# Side-chain swaps in a minibinder against a DUF6096 family protein

The target was a DUF6096 family protein from an uncultured Megasphaera species; the sequence used may represent one domain of it.

Target sequence: MKKSKPIQIGSTTYELYFTIADLRHIEQELGKSLISIVLQGPYTPTQITVDFLMAVLRYGLHDGDKRRTDEELYDLLDQYCADEAHNLDRLGYELLMALYDTGFFIPRTAAKTAVPGKKNPLPA

Starting binder, 64 residues: GLTEEERQEFADAFNASMEASFEYLGQKFDNPKPSGAIQALLRRLRNKAAREHRKLMAVVRRLQ

Computed backbone of the complex, before any changes:
Amino acid sequence: MKKSKPIQIGSTTYELYFTIADLRHIEQELGKSLISIVLQGPYTPTQITVDFLMAVLRYGLHDGDKRRTDEELYDLLDQYCADEAHNLDRLGYELLMALYDTGFFIPRTAAKTAVPGKKNPLPA
Amino acid sequence: GLTEEERQEFADAFNASMEASFEYLGQKFDNPKPSGAIQALLRRLRNKAAREHRKLMAVVRRLQ
Repeated sequence: MKKSKPIQIGSTTYELYFTIADLRHIEQELGKSLISIVLQGPYTPTQITVDFLMAVLRYGLHDGDKRRTDEELYDLLDQYCADEAHNLDRLGYELLMALYDTGFFIPRTAAKTAVPGKKNPLPA
Repeated sequence: GLTEEERQEFADAFNASMEASFEYLGQKFDNPKPSGAIQALLRRLRNKAAREHRKLMAVVRRLQ
């Protein structure tokens, strides 16, 4: 959708957001559907590959006219991991959250999503 | 396609699984060297995330 999500990489805060075209490009680059990756990814941290991280960053970062090269993306990954609190699994978690927040993976206009005041049915 | 009920069922399972996963991972990443109480919390959150994931996969298989 239109929502962006800030992500801190090194000393810079970037904005992540995704159009439908971005999601399609990510799927084309990886050769598999994003839904298949999401169904596997959060429960087995080793399922988040470097290829996934690079594809999502390539199409989710819109701060220029051209897509970042692999070399530029390697530099972003190195910067992210330079923080002792960070690793590639944590980055994968942040990118999955950003993809999830697009609403693309929640295709329903379910009545439950219409009750934002109903928080913490349990962490759920 | 899926019926409205099937789409709702999938959305509910997907959201529950993702919410449980993100809760677990958030606590895990915030507590890299957990104490005993946090270890117990992490186990409960991990188990919950695993349960919700299994429910989601069951729904996916049935609706495919």

The site on the target combined helical residues, including Ile35, Val38, Leu39, Tyr93, Leu96, Met97 and Tyr100, with loops bearing Pro42, Tyr43, Phe105 and Ile106. Binder helix 1 laid Phe14, Met18, Phe22, Leu25 and Phe29 along this largely nonpolar surface, while helix 2 met target Leu39 and Tyr43.

All structures and changes in binding described here were computed, not measured. Each step applied one or more swaps to the incumbent, the best binder up to that point.

## 1. Gln8Glu + Lys48Glu + Met57Pro

For this binder, Gln8Glu + Lys48Glu + Met57Pro was predicted to hinder binding severely. Binder Met57 had rested on target Leu39, whereas Gln8 and Lys48 had little or no contact. The variant could not be placed reliably. Proline may have disrupted helix 2, although its effect was not isolated.

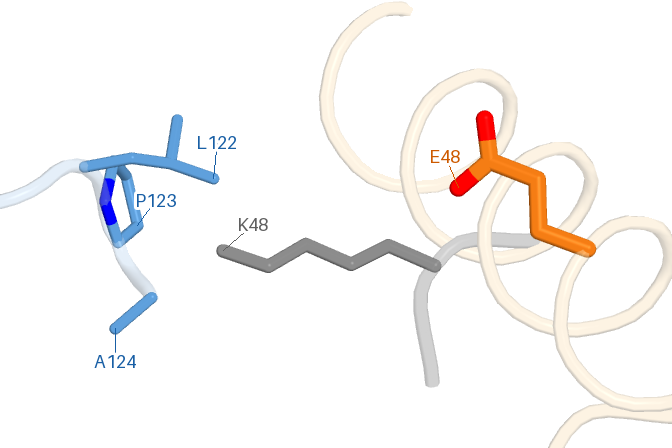
Lys48Glu overlaid on the earlier pose, with the old side chain gray, the new one orange, and target Leu122, Pro123 and Ala124 blue. Throughout, dashed lines are the polar contacts of just the one model drawn; the text counts only contacts that most of the models share.

## 2. Glu4Arg + Phe22Ile + Leu25Phe

Were the binder to take on Glu4Arg + Phe22Ile + Leu25Phe, the expected result would be weaker binding. In a shifted pose, binder Ile22 kept target Tyr93 and Met97 but lost Leu96 and Tyr100. Position 25 exchanged target Pro42 for Tyr43, and position 4 stayed clear of the interface. Reduced reach at position 22 was one plausible cause.

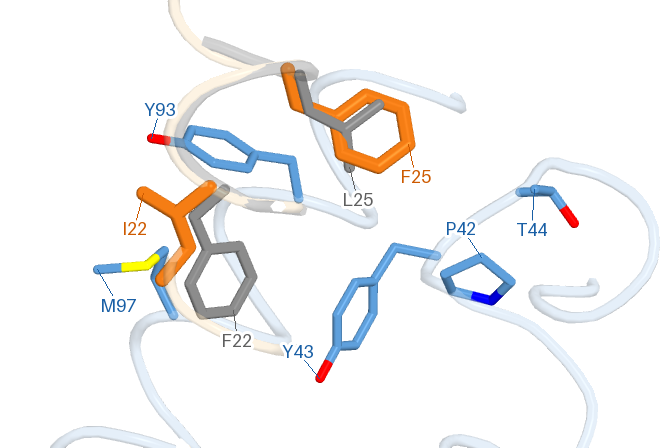
Phe22Ile + Leu25Phe in the new pose, with target Pro42, Tyr43, Tyr93 and Met97.

## 3. Phe22Val

Under Phe22Val, modelled binding was worse. The binder's ring had spanned target Tyr93, Leu96, Met97 and Tyr100, and with valine no dependable pose emerged. A small, β-branched side chain probably filled this patch poorly and suited the helix less well.

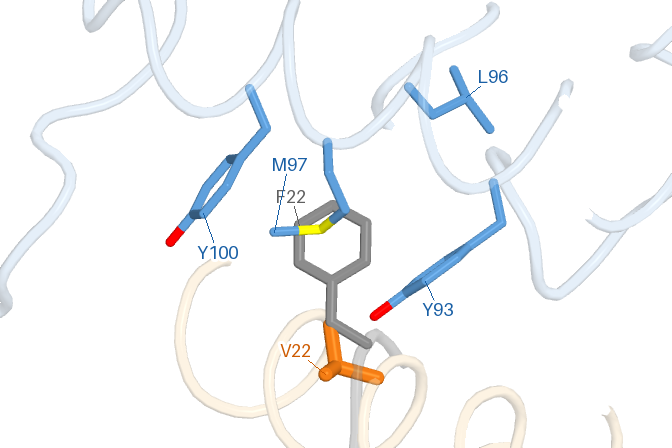
Phe22Val with target Tyr93, Leu96, Met97 and Tyr100.

## 4. Leu25Asp

Our model estimated that Leu25Asp greatly diminished binding. Binder Leu25 had lain against target Pro42 and Tyr93, and the variant's placement was uncertain. A short, charged side chain would presumably be costly to strip of water against those rings.

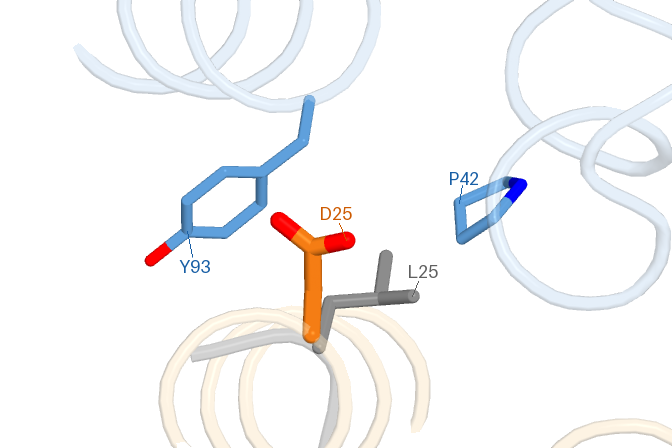
Leu25Asp overlaid on the earlier pose, with target Pro42 and Tyr93.

## 5. Ser17Val + Ala49Asp + Glu52Phe

Ser17Val + Ala49Asp + Glu52Phe was predicted to hinder binding markedly. Target Tyr43 had hydrogen-bonded to binder Ser17 and touched binder Ala49; the variant gave no trustworthy pose. The missing hydroxyl or the new charge beside that ring could have contributed.

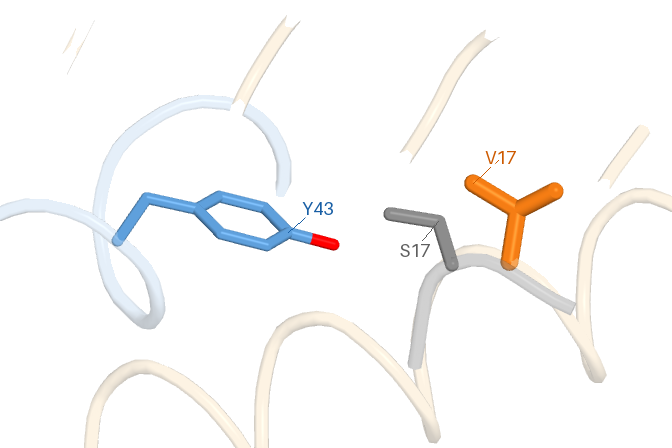
Ser17Val overlaid on the earlier pose, with target Tyr43.

## 6. Phe14Gln

With Phe14Gln, the expected result was essentially no change in binding. Binder Phe14 had contacted target Ile35, Val38, Tyr100, Phe105 and Ile106, of which glutamine retained only Ile106. The binder shifted, however, bringing its Ala11 and Asn15 to target Pro107 and its Glu19 to target Tyr100, perhaps in compensation. The starting design remained the incumbent.

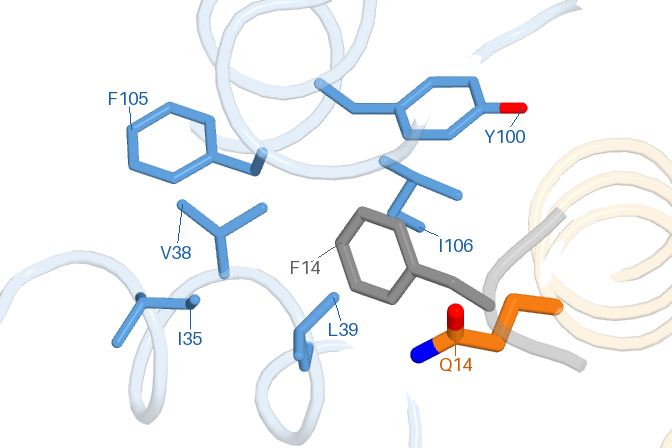
Phe14Gln with target Ile35, Val38, Tyr100, Phe105 and Ile106.

## 7. Asn15His

Under Asn15His, predicted binding was better. Histidine preserved the hydrogen bond to target Tyr100, lay against Tyr100 and Arg108, and hydrogen-bonded to the Ile106 backbone. Binder Glu19 also gained a salt bridge with target Arg108, and binder Gln8 a hydrogen bond to the target's Ala110 backbone. A ring able both to pack and to hydrogen-bond apparently suited this junction of helix and loop. The variant became the incumbent.

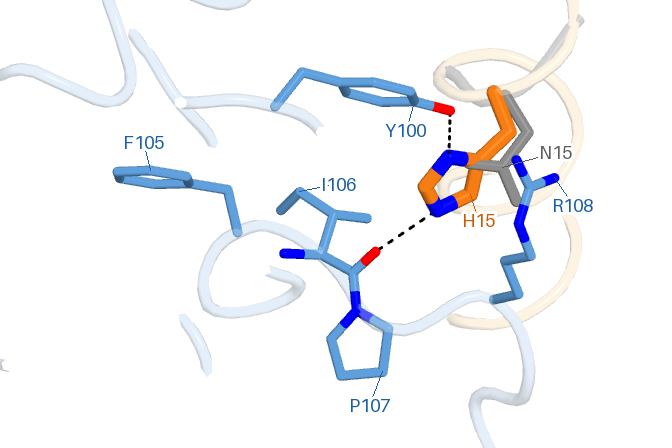
Asn15His in the new pose, with target Tyr100, Ile106 and Arg108.

## 8. Met18Leu + Gly26Asn + Leu56Phe

We estimated that Met18Leu + Gly26Asn + Leu56Phe sharply diminished modelled binding. Binder position 18 kept target Tyr100 but lost Val38 and Pro42. The new Asn26 hydrogen-bonded to target Tyr93, and position 56 still met target Leu39. Methionine's flexible reach may have mattered, but the swaps were not separated.

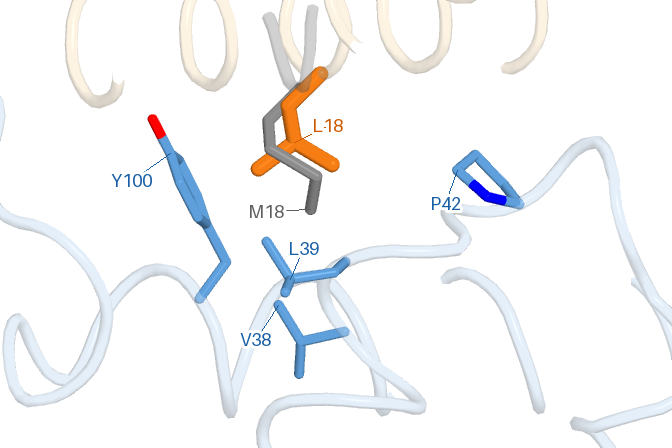
Met18Leu with target Val38, Leu39, Pro42 and Tyr100.

## 9. Arg7Glu + Leu25Glu + Gly26Glu

For this binder, Arg7Glu + Leu25Glu + Gly26Glu was computed to hinder binding greatly. Binder Arg7 and Gly26 had only grazed the target, whereas Leu25 had covered target Pro42 and Tyr93. No reliable pose resulted, consistent with the poor tolerance of an acidic residue at position 25 in step 4.

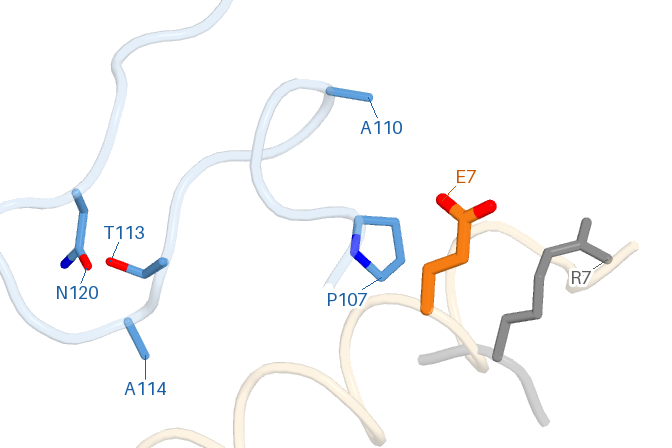
Arg7Glu with target Pro107, Ala110 and Asn120.

## 10. Ser17Lys

Were the incumbent to take on Ser17Lys, the predicted result would be a large loss of binding. Its Ser17 made no persistent target contact, and the lysine variant could not be positioned with confidence, so the contacts left this result unexplained.

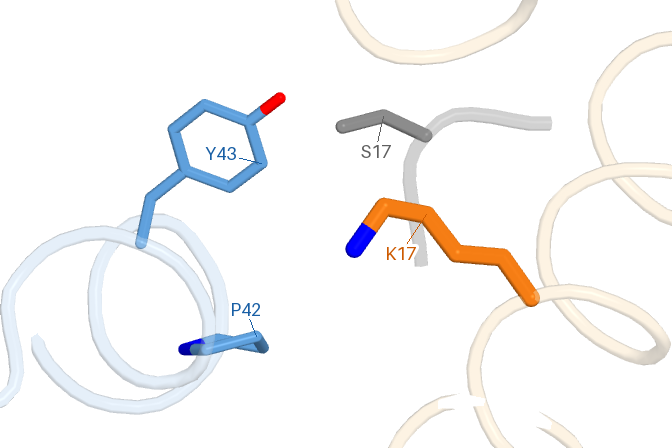
Ser17Lys overlaid on the earlier pose, with target Pro42 and Tyr43.

## 11. Gln64Ile

Under Gln64Ile, computed binding was practically unaffected. The binder's terminal glutamine had merely brushed target Leu122, and isoleucine made no lasting contact, so little appeared to be at stake. The swap was not retained.

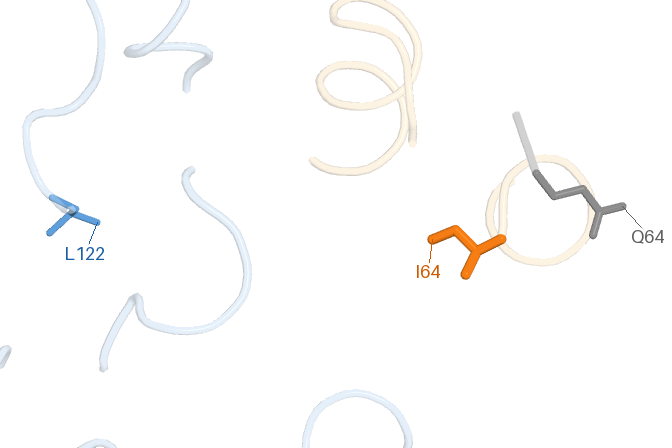
Gln64Ile with target Leu122.

## 12. Glu4Ala + His15Gly + Ala49Gly

Our model estimated that Glu4Ala + His15Gly + Ala49Gly strongly diminished binding. Binder position 15 lost its hydrogen bonds and nearly all its packing, and the Gln8 and Glu19 interactions gained in step 7 disappeared. Binder Gly49 kept a backbone hydrogen bond to target Tyr43 but lacked alanine's packing. The glycines may also have destabilized the helices.

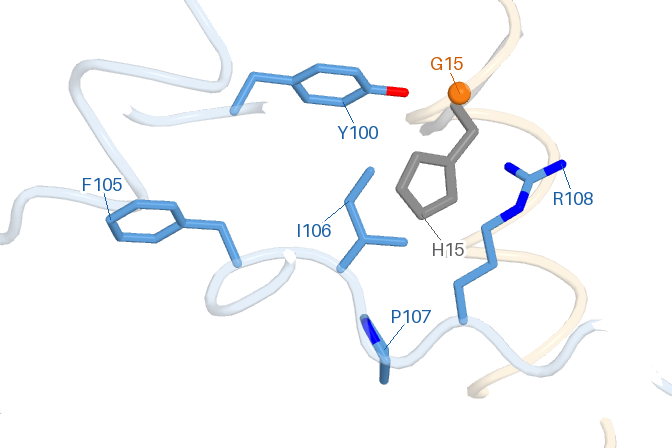
His15Gly with target Tyr100, Ile106 and Arg108.

## 13. Ser17Lys + Tyr24Phe + Ile38Gln

For this binder, Ser17Lys + Tyr24Phe + Ile38Gln was predicted to help binding. None of the replaced residues had engaged the target steadily. Binder Lys17 now lay along target Val38 and hydrogen-bonded to the Val38 and Gly41 backbones, while binder Phe24 settled against target Tyr43. Binder Gln38 remained off the interface.

Because Ser17Lys alone had fared so poorly, its effect appeared to depend on one or both companions. Removing the hydroxyl at position 24 may have eased the approach to the target loop, but this was not tested separately. All three swaps were carried forward.

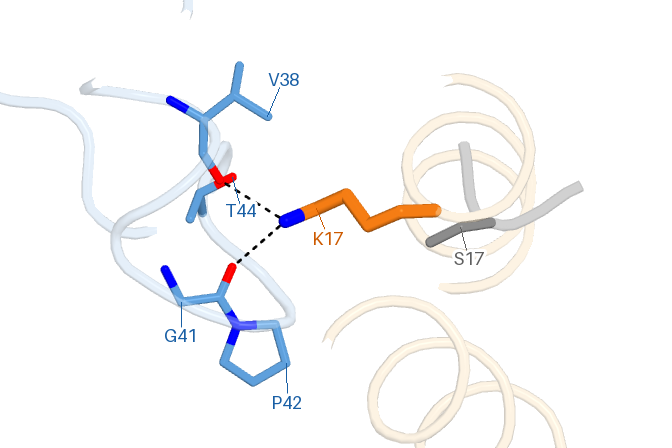
Ser17Lys with target Val38, Gly41, Pro42 and Thr44.

## 14. Arg46Trp

With Arg46Trp, the expected result was weaker binding. Both binder residues leaned on target Tyr43, but the hydrogen bond from the binder backbone to that tyrosine vanished with tryptophan. The bulky indole possibly disturbed the local geometry.

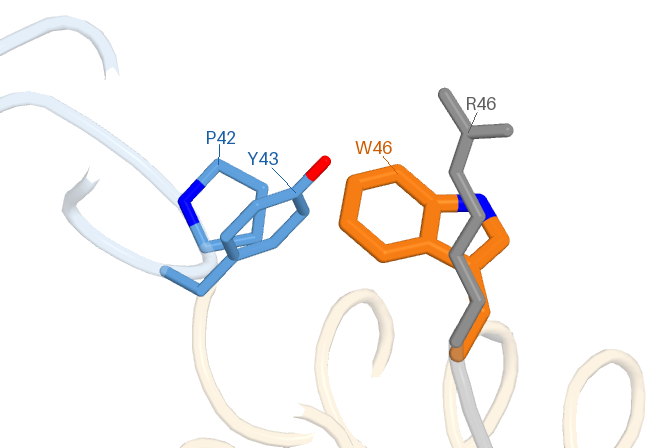
Arg46Trp with target Pro42 and Tyr43.

## 15. Phe22Tyr

Under Phe22Tyr, predicted binding was worse. Tyrosine retained phenylalanine's packing partners and added hydrogen bonds to the target backbone at Leu96 and Met97, so the contacts alone did not explain the decline. Burying a hydroxyl may have cost more than those bonds returned.

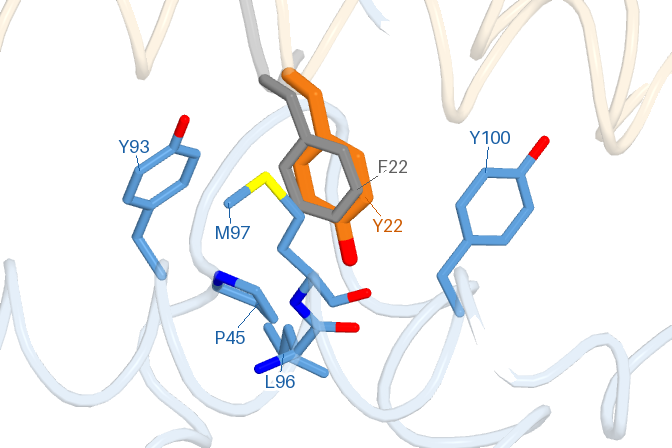
Phe22Tyr with target Tyr93, Leu96, Met97 and Tyr100.

## 16. Ala50Glu

Our model estimated that Ala50Glu left binding about the same. Alanine had scarcely reached target Pro42 and Tyr43; glutamate pressed against both and hydrogen-bonded to Tyr43. Desolvating the carboxylate perhaps offset these gains, and the incumbent stood.

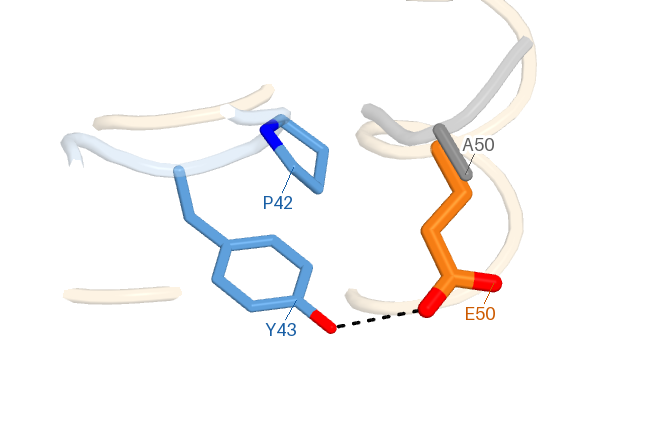
Ala50Glu with target Pro42 and Tyr43.

## 17. His15Asn + Lys17Ser + Arg46Glu

His15Asn + Lys17Ser + Arg46Glu was predicted to hinder binding severely. Binder Asn15 kept only the hydrogen bond to target Tyr100, and positions 17 and 46 disengaged. The pose moved, and binder Gln8 lost its hold on target Arg108, Thr109 and Ala110. The loss could not be assigned to any single swap.

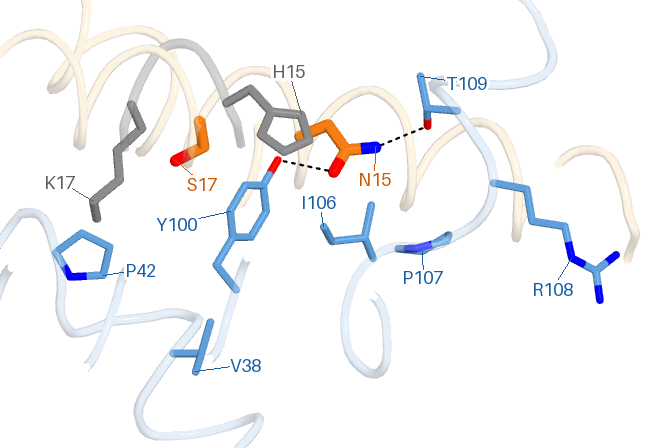
His15Asn + Lys17Ser with target Val38, Tyr100, Ile106 and Arg108.

## 18. Glu4Gln

Were the binder to take on Glu4Gln, the predicted result would be little change in binding. Binder Glu4 had only skimmed target Ala110, and glutamine found no steady partner. Packing between binder Gln8 and target Thr109 lapsed without evident cost. The swap was not kept.

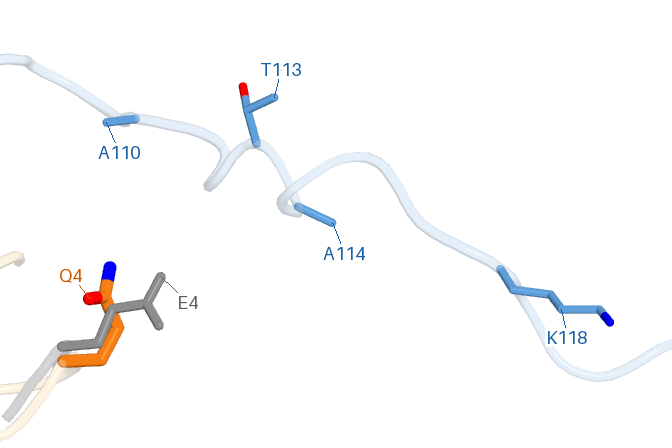
Glu4Gln with target Ala110, Thr113, Ala114 and Lys118.

## Final design and target preferences

The best design came from step 13 and carried Asn15His + Ser17Lys + Tyr24Phe + Ile38Gln. Its predicted binding was far better than that of the start, and its interface was modelled with confidence.

Final sequence: GLTEEERQEFADAFHAKMEASFEFLGQKFDNPKPSGAQQALLRRLRNKAAREHRKLMAVVRRLQ

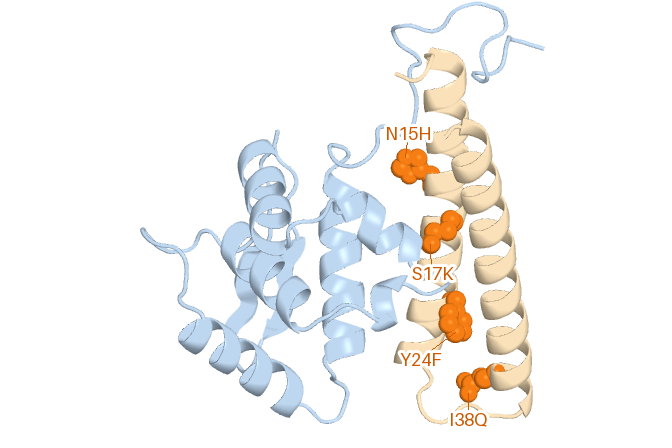
The final complex, with the target pale blue, the binder pale orange, and side chains that differ from the start as orange spheres.

The predictions favored a nonpolar face on binder helix 1, set against target Tyr93, Leu96, Met97 and Tyr100. Phenylalanine at position 22 outperformed valine and tyrosine, and leucine at 25 outperformed aspartate. Support for Met18 came only from a combined step, Phe29 was untested, and Phe14 tolerated glutamine in the starting design despite its broad contacts.

Around this core, the predictions favored engaging the target's loops. Histidine at binder position 15 linked target Tyr100, Ile106 and Arg108. Binder Lys17 and Phe24, introduced together with Gln38, held the target segment from Val38 to Tyr43. On binder helix 2, Arg46 was preferred to tryptophan beside target Tyr43, and nonpolar side chains covered target Leu39. The predictions argued against acidic residues at position 25, smaller or hydroxylated side chains at 22, Lys17 without its companions and, less certainly, proline or glycine in place of helical contact residues.